# Minibinder design review: RNA-binding protein KhpA

The target was the bacterial RNA-binding protein KhpA.

Target sequence: MDTDITQGPDKDFVEYIVKQIVTRPEEVEVSRSVDEMGVLLTLKVAKEDMGRIIGKSGQTAKAIRILIRIIGSKNNARVNLKIMEPDGQEVSFGGDDFGDFGSEESGSGSDML

Starting binder: PSSLEYLYRLFSEPYSTLRKVLEEGDEELFAFIADDDESEDDIRAAVAIAKRLKSRVFADFVAANQ

A model of the two together, with the target as the first chain:
């Protein structure tokens, strides 16, 4: 049992990706835990970066999950990603159209997907 | 650095796998890596992200070896 459950290539991968996306990489925190469900990575970012991590219609977050799932399978692990919401556990489905997330950057209206 | 080489290898495996799914139409591999609510478009987005990050890590590696 020499595997450090707080470390792993899945965590390294998420940290690197997220730090390339966000505007405040110093606020990126990835926590790794292991249970019978597999590996859980918990990601915290600055509130202003949440939309960047989630992406339009959640597509960026989905892509990250797909990638870490492949990494986990190569290491015989099921890896899941949870993005911690700093406020409001309720995600409005009406907000998926970027009313709330894509908020006020002038570039967000350009075809960023 | 050694961390850049590690990251380059780390990104290369997912990219390779996803490329096989898209280019070769490997339905068994697609079913293995995709959840029920994930589509081919989600795979394409993941490929694009993996490709972009792989290129960035490679560029940083080249710069570090100058």

All structures here were predicted, and each verdict on binding was computed from the modelled interface, not measured.

## Binder helix 3 and the helix 2 region

The first mutant, L53M, was strongly favored by the calculation. In helix 3, the binder's L53 had rested against target Y16, I17 and Q20, and methionine kept the same partners, while binder L10 lost touch with target I71. The contacts do not explain so large a gain, though a flexible, unbranched side chain may fit this mostly nonpolar patch better. L53M became the current lead.

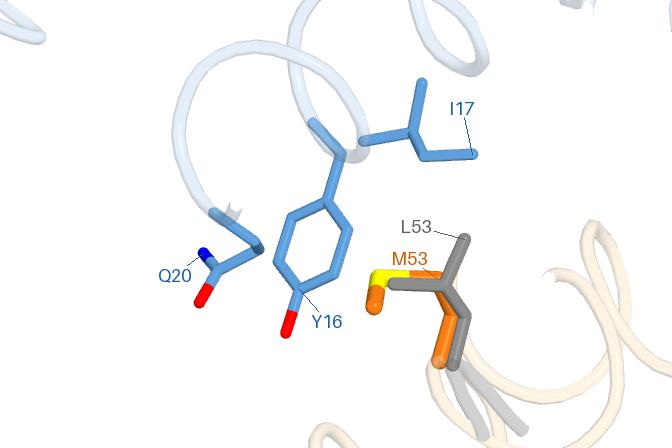
L53M beside target Y16, I17 and Q20, with the old side chain gray, the new one orange and target residues blue. Throughout, dashed lines are the polar contacts of just the one model drawn; the text goes by what most predictions agree on, which may be fewer bonds.

I33L/D35I/A45V/R56Q was far less likely to bind, by the model, which could not place it reliably. Binder I33 in helix 2 had packed on target I70 and made a backbone hydrogen bond to target R69, which also formed a salt bridge with D35 in the binder's loop. A45 and R56 in binder helix 3 had only grazed the target. Removing the acid near R69 may have hurt, but no swap was tested alone.

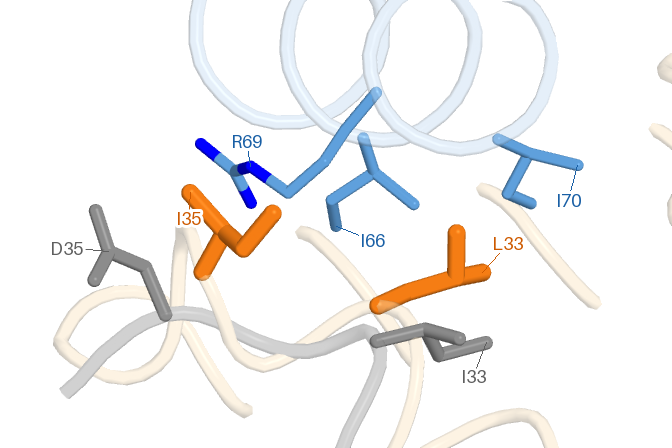
D35I and I33L, overlaid on the earlier pose, with target I66, R69 and I70.

## Binder helix 1 and the target's nonpolar face

The calculation disfavored P14M. Proline in binder helix 1 had lain against target L67 and I70, and methionine also reached target F13 and I71. Binder L10 and I33 gained packing too, but binder Y6 lost its hydrogen bond and packing with target D12, and binder L10 left target P9. The longer side chain may have been too bulky for the helix to settle well.

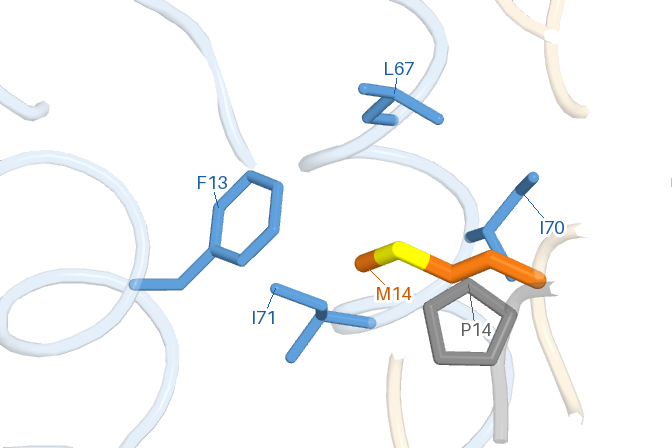
P14M with target F13, L67, I70 and I71.

I33K/D41T/A46E/R56E was heavily disfavored, with no dependable predicted pose. Binder D41 and R56 had made only marginal contact, but binder I33 had packed on target I70, and A46 in binder helix 3 had nestled against target A63, I66 and L67. Charges at these two nonpolar sites would be costly to bury, a plausible cause that the combined swaps leave unproven.

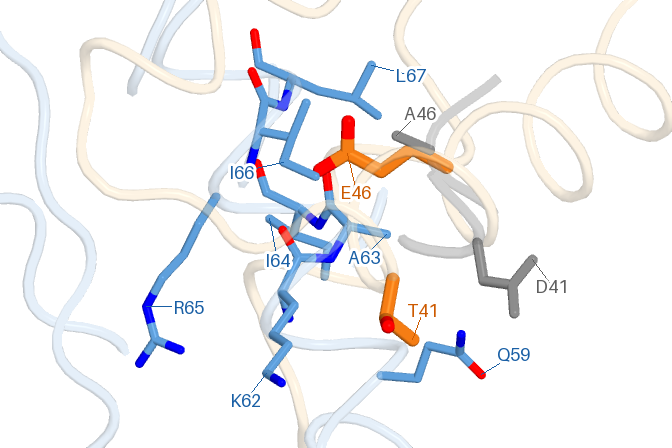
A46E and D41T, overlaid on the earlier pose, with target Q59 and K62 through L67.

The model also rated L10M/D37G/I43V/V57A much less likely to bind and found no convincing placement. In the current lead, binder L10 touched target P9, D12 and F13, binder I43 met target I66, and binder V57 met target Y16, while D37 in the binder's loop brushed target K62. Trimming nonpolar side chains and loosening the loop with glycine could each have contributed.

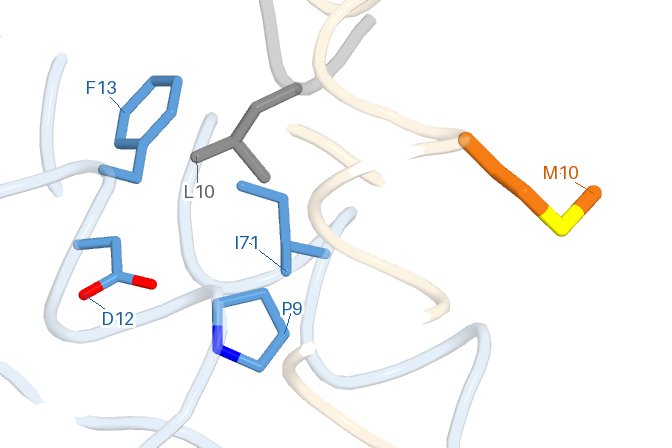
L10M, overlaid on the earlier pose, with target P9, D12, F13 and I71.

I49R alone was strongly disfavored by the calculation and left the binder's position uncertain. In helix 3, binder I49 had packed against target I17 and L67. Those hydrocarbon side chains offer nothing to offset a charge, so arginine was probably both too polar and too long for the site.

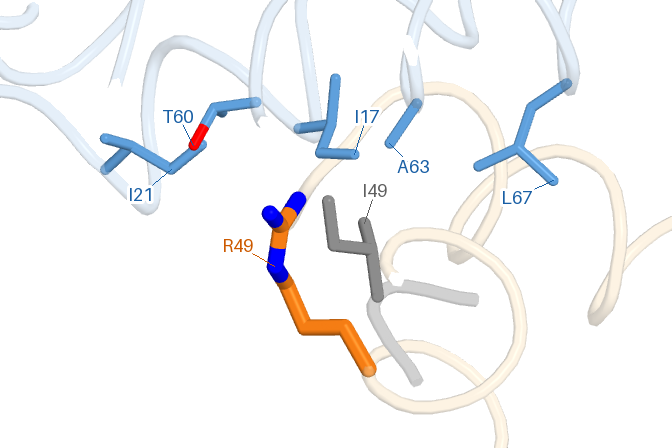
I49R, overlaid on the earlier pose, with target I17, I21, T60, A63 and L67.

P14T made the binder far more likely to bind, by the model. Threonine kept proline's contact with target I70 and exchanged target L67 for F13. Binder S2 gained a hydrogen bond and packing with target D12, and binder L7 also reached that residue. The binder's Y6 and L10 lost the same contacts as in P14M, so those losses alone did not explain either result. A compact replacement for proline may have let helix 1 reseat without methionine's bulk. The current lead now carried L53M/P14T.

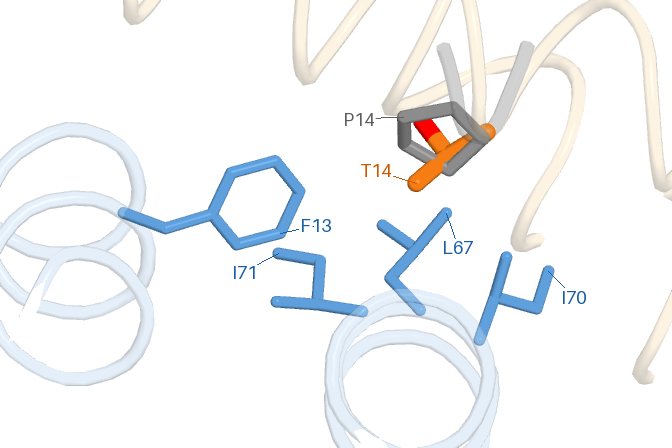
P14T with target F13, L67, I70 and I71.

## Binder helix 3 and its neighbors

L7I/E38Q/A46L/R56K was disfavored by the calculation, and the pose shifted. Binder position 7 still met target D12 and Y16, but E38Q in the loop gave up the salt bridge to target R69 and the packing on target K62. Leucine at binder position 46 moved off target I66 and L67 toward Q59 and K62, and lysine at 56 kept target Q20 but lost Y16. Crowding at 46 and the missing charge at 38 were reasonable suspects, though neither was isolated.

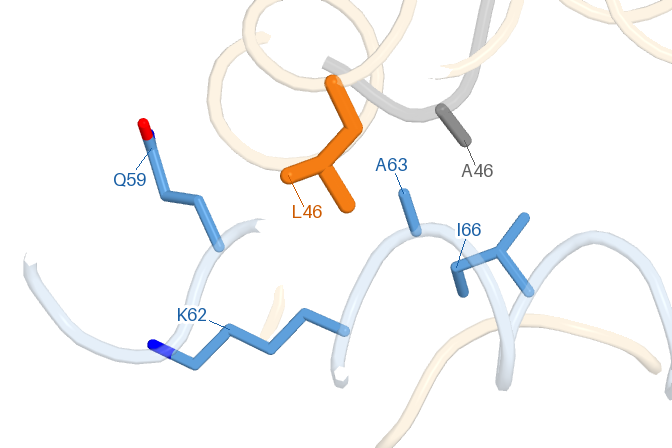
A46L, with the old binder overlaid on the new pose, beside target Q59, K62, A63 and I66.

With I49L, the model's verdict was essentially unchanged. Leucine retained target I17 and L67 and added A63 and I64, while binder A50 reached target L67 and binder D42 traded packing on target K62 for a salt bridge. The site accommodated another nonpolar residue, but the wider contact brought no predicted advantage, and isoleucine stayed.

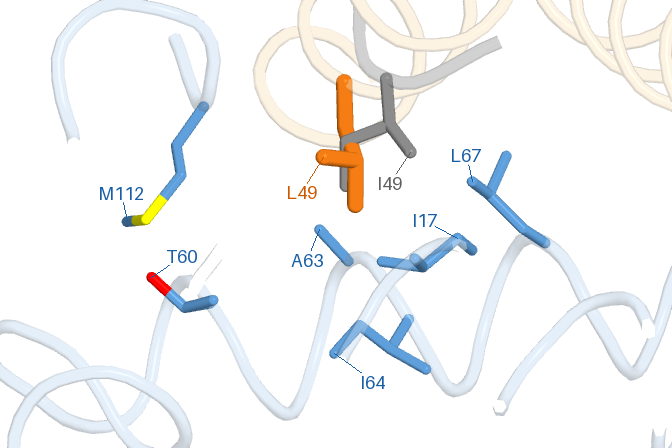
I49L with target I17, T60, A63, I64, L67 and M112.

The calculation favored A31R/F32E/I43V/R56Q. In binder helix 2, position 31 had no lasting target contact before or after, and F32E gave up packing on target S73. Valine at binder position 43 only skimmed target I66. Glutamine at 56 preserved arginine's packing on target Y16 and Q20 and its backbone hydrogen bond to Y16. Elsewhere, binder D42 gained a hydrogen bond to target Q59, and binder R52 gained one to the backbone of target Q20.

Those bonds may have helped, but no single swap could be credited. All four entered the current lead, including I43V and R56Q, which had earlier appeared in disfavored combinations.

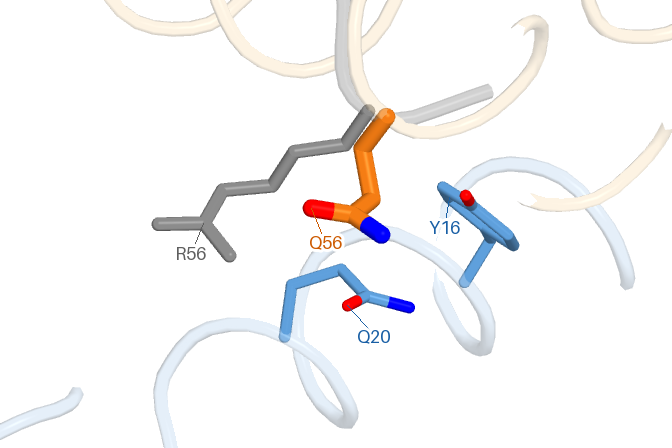
R56Q with target Y16 and Q20.

## Around target R69, D12 and I70

D35E was less likely to bind, by the model. Aspartate in the binder's loop now made only glancing contact with target R69, and the longer glutamate packed against it and formed a salt bridge. However, binder S2 lost its hydrogen bonds and packing with target D12. The local gain may have come at the expense of the fit at the binder's N-terminus.

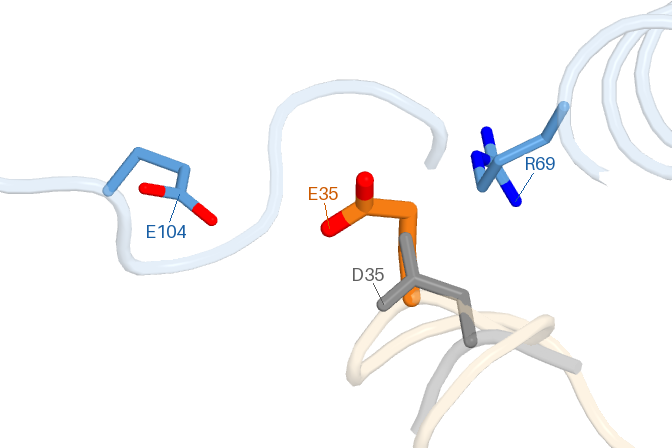
D35E with target R69 and E104.

Tested alone, L7I was disfavored by the calculation. Leucine in binder helix 1 had spanned target D12, F13 and Y16, whereas isoleucine missed F13. Binder L10 regained target P9, but the hydrogen bonds from binder D42 and R52 disappeared. Branching closer to the backbone probably suited this aromatic patch less well.

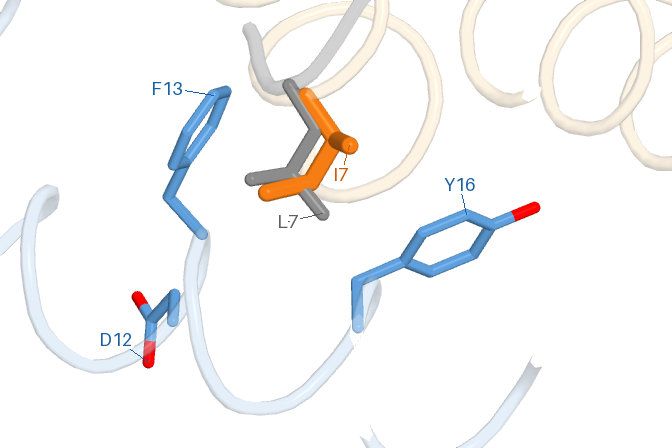
L7I with target D12, F13 and Y16.

The model judged T17M less likely to bind. Both threonine and methionine at this binder helix 1 position packed on target I70, so the added length found no new partner. Binder S2 meanwhile lost its hydrogen bonds to target D12, which suggested a small change in how the helix sat.

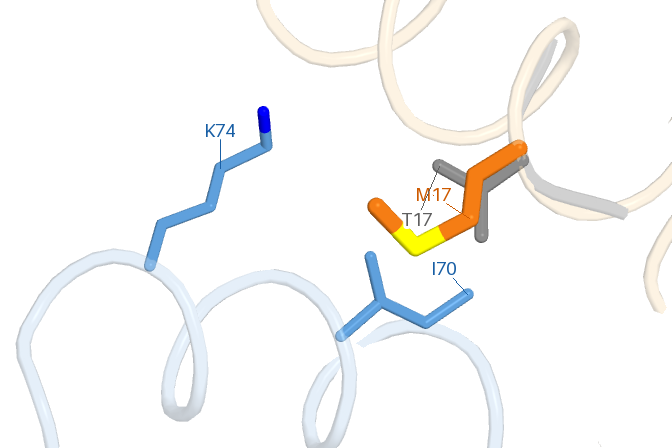
T17M with target I70 and K74.

## Along binder helices 3 and 1

D35E/V43T/A50S/R52H was sharply disfavored, and the prediction did not settle on a trustworthy pose. Binder D35, V43 and A50 had lightly touched target R69, I66 and L67, respectively, and binder R52 had hydrogen-bonded to the backbone of target Q20. D35E had already been disfavored alone. Hydroxyl groups beside nonpolar residues and a shorter side chain at 52 may have added to the cost.

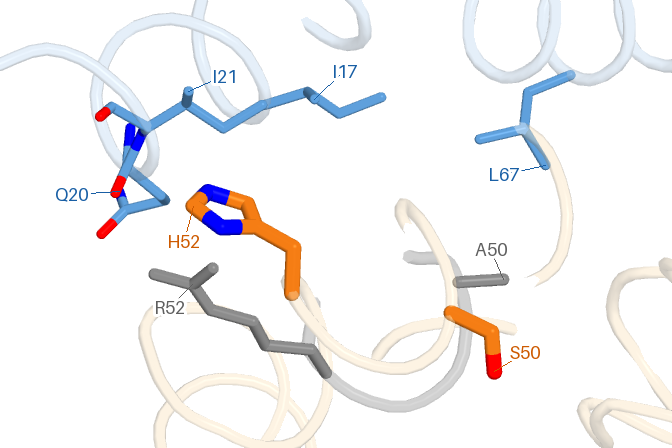
R52H and A50S, overlaid on the earlier pose, with target I17, Q20, I21 and L67.

I49L, repeated on the updated current lead, was disfavored by the calculation. Leucine again added target A63 and I64 to I17 and L67, and binder A50 again reached target L67. This time binder S2 lost its hold on target D12. A previously neutral swap thus carried a cost, apparently depending on the rest of the binder.

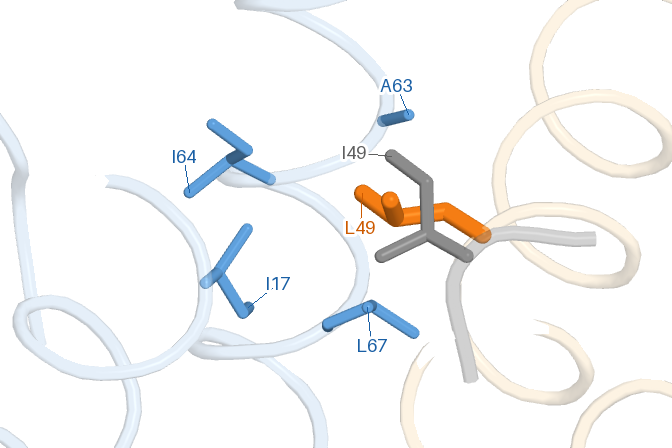
I49L with target I17, A63, I64 and L67.

T17A left the binder less likely to bind, by the model. Alanine still touched target I70 and binder L10 picked up target P9, but binder S2 again came away from target D12. Since both a larger and a smaller residue were disfavored, threonine's size or shape may have helped position helix 1.

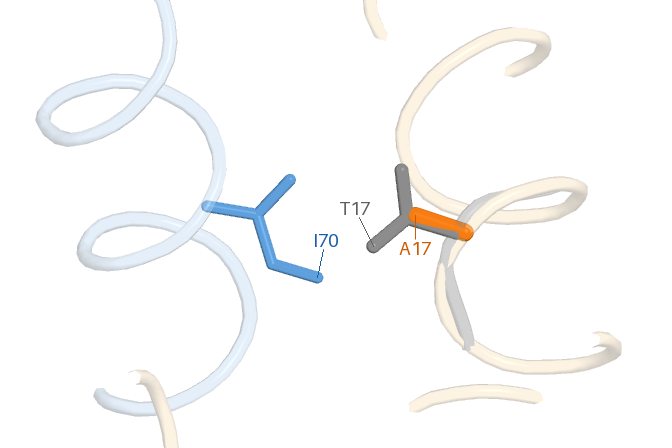
T17A, with the old binder overlaid on the new pose, beside target I70.

## What KhpA wants from a binder

The best design carried P14T/A31R/F32E/I43V/L53M/R56Q. It was far more likely to bind than the start, by the model, and its interface was predicted with confidence.

Final binder: PSSLEYLYRLFSETYSTLRKVLEEGDEELFREIADDDESEDDVRAAVAIAKRMKSQVFADFVAANQ

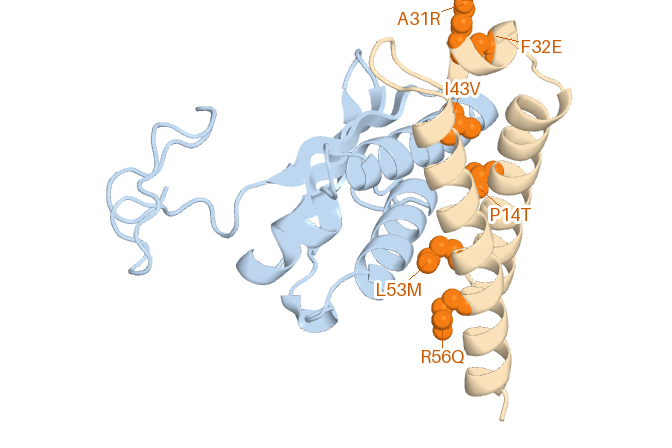
The whole final complex, with the target pale blue, the binder pale orange and side chains that differ from the start as orange spheres.

The predictions favored nonpolar coverage of target F13, Y16, I17, I66, L67, I70 and I71. In binder helix 1, L7, L10, F11 and L18 supplied it, with compact threonine preferred at 14 and 17, and I33 contributed from helix 2. In helix 3, the calculation favored methionine at 53 and isoleucine at 49. The small A46 and V57 completed that face, though they were varied only in combinations.

Around this core, the favored design paired binder S2 with target D12, binder E38 with target R69, and binder D42 with target Q59. Binder R52 hydrogen-bonded to the backbone of target Q20, and binder Q56, V57 and D60 to target Y16. Loss of the S2 hydrogen bonds accompanied several disfavored single swaps, making them worth watching, although no swap tested that serine directly.

The predictions argued against arginine at binder position 49, methionine at 14 or 17, alanine at 17, isoleucine at 7 and glutamate at 35. Less certainly, they discouraged charge at 33 and charge or bulk at 46. Extra local contacts often failed to improve predicted binding, so each swap is best judged across the whole interface.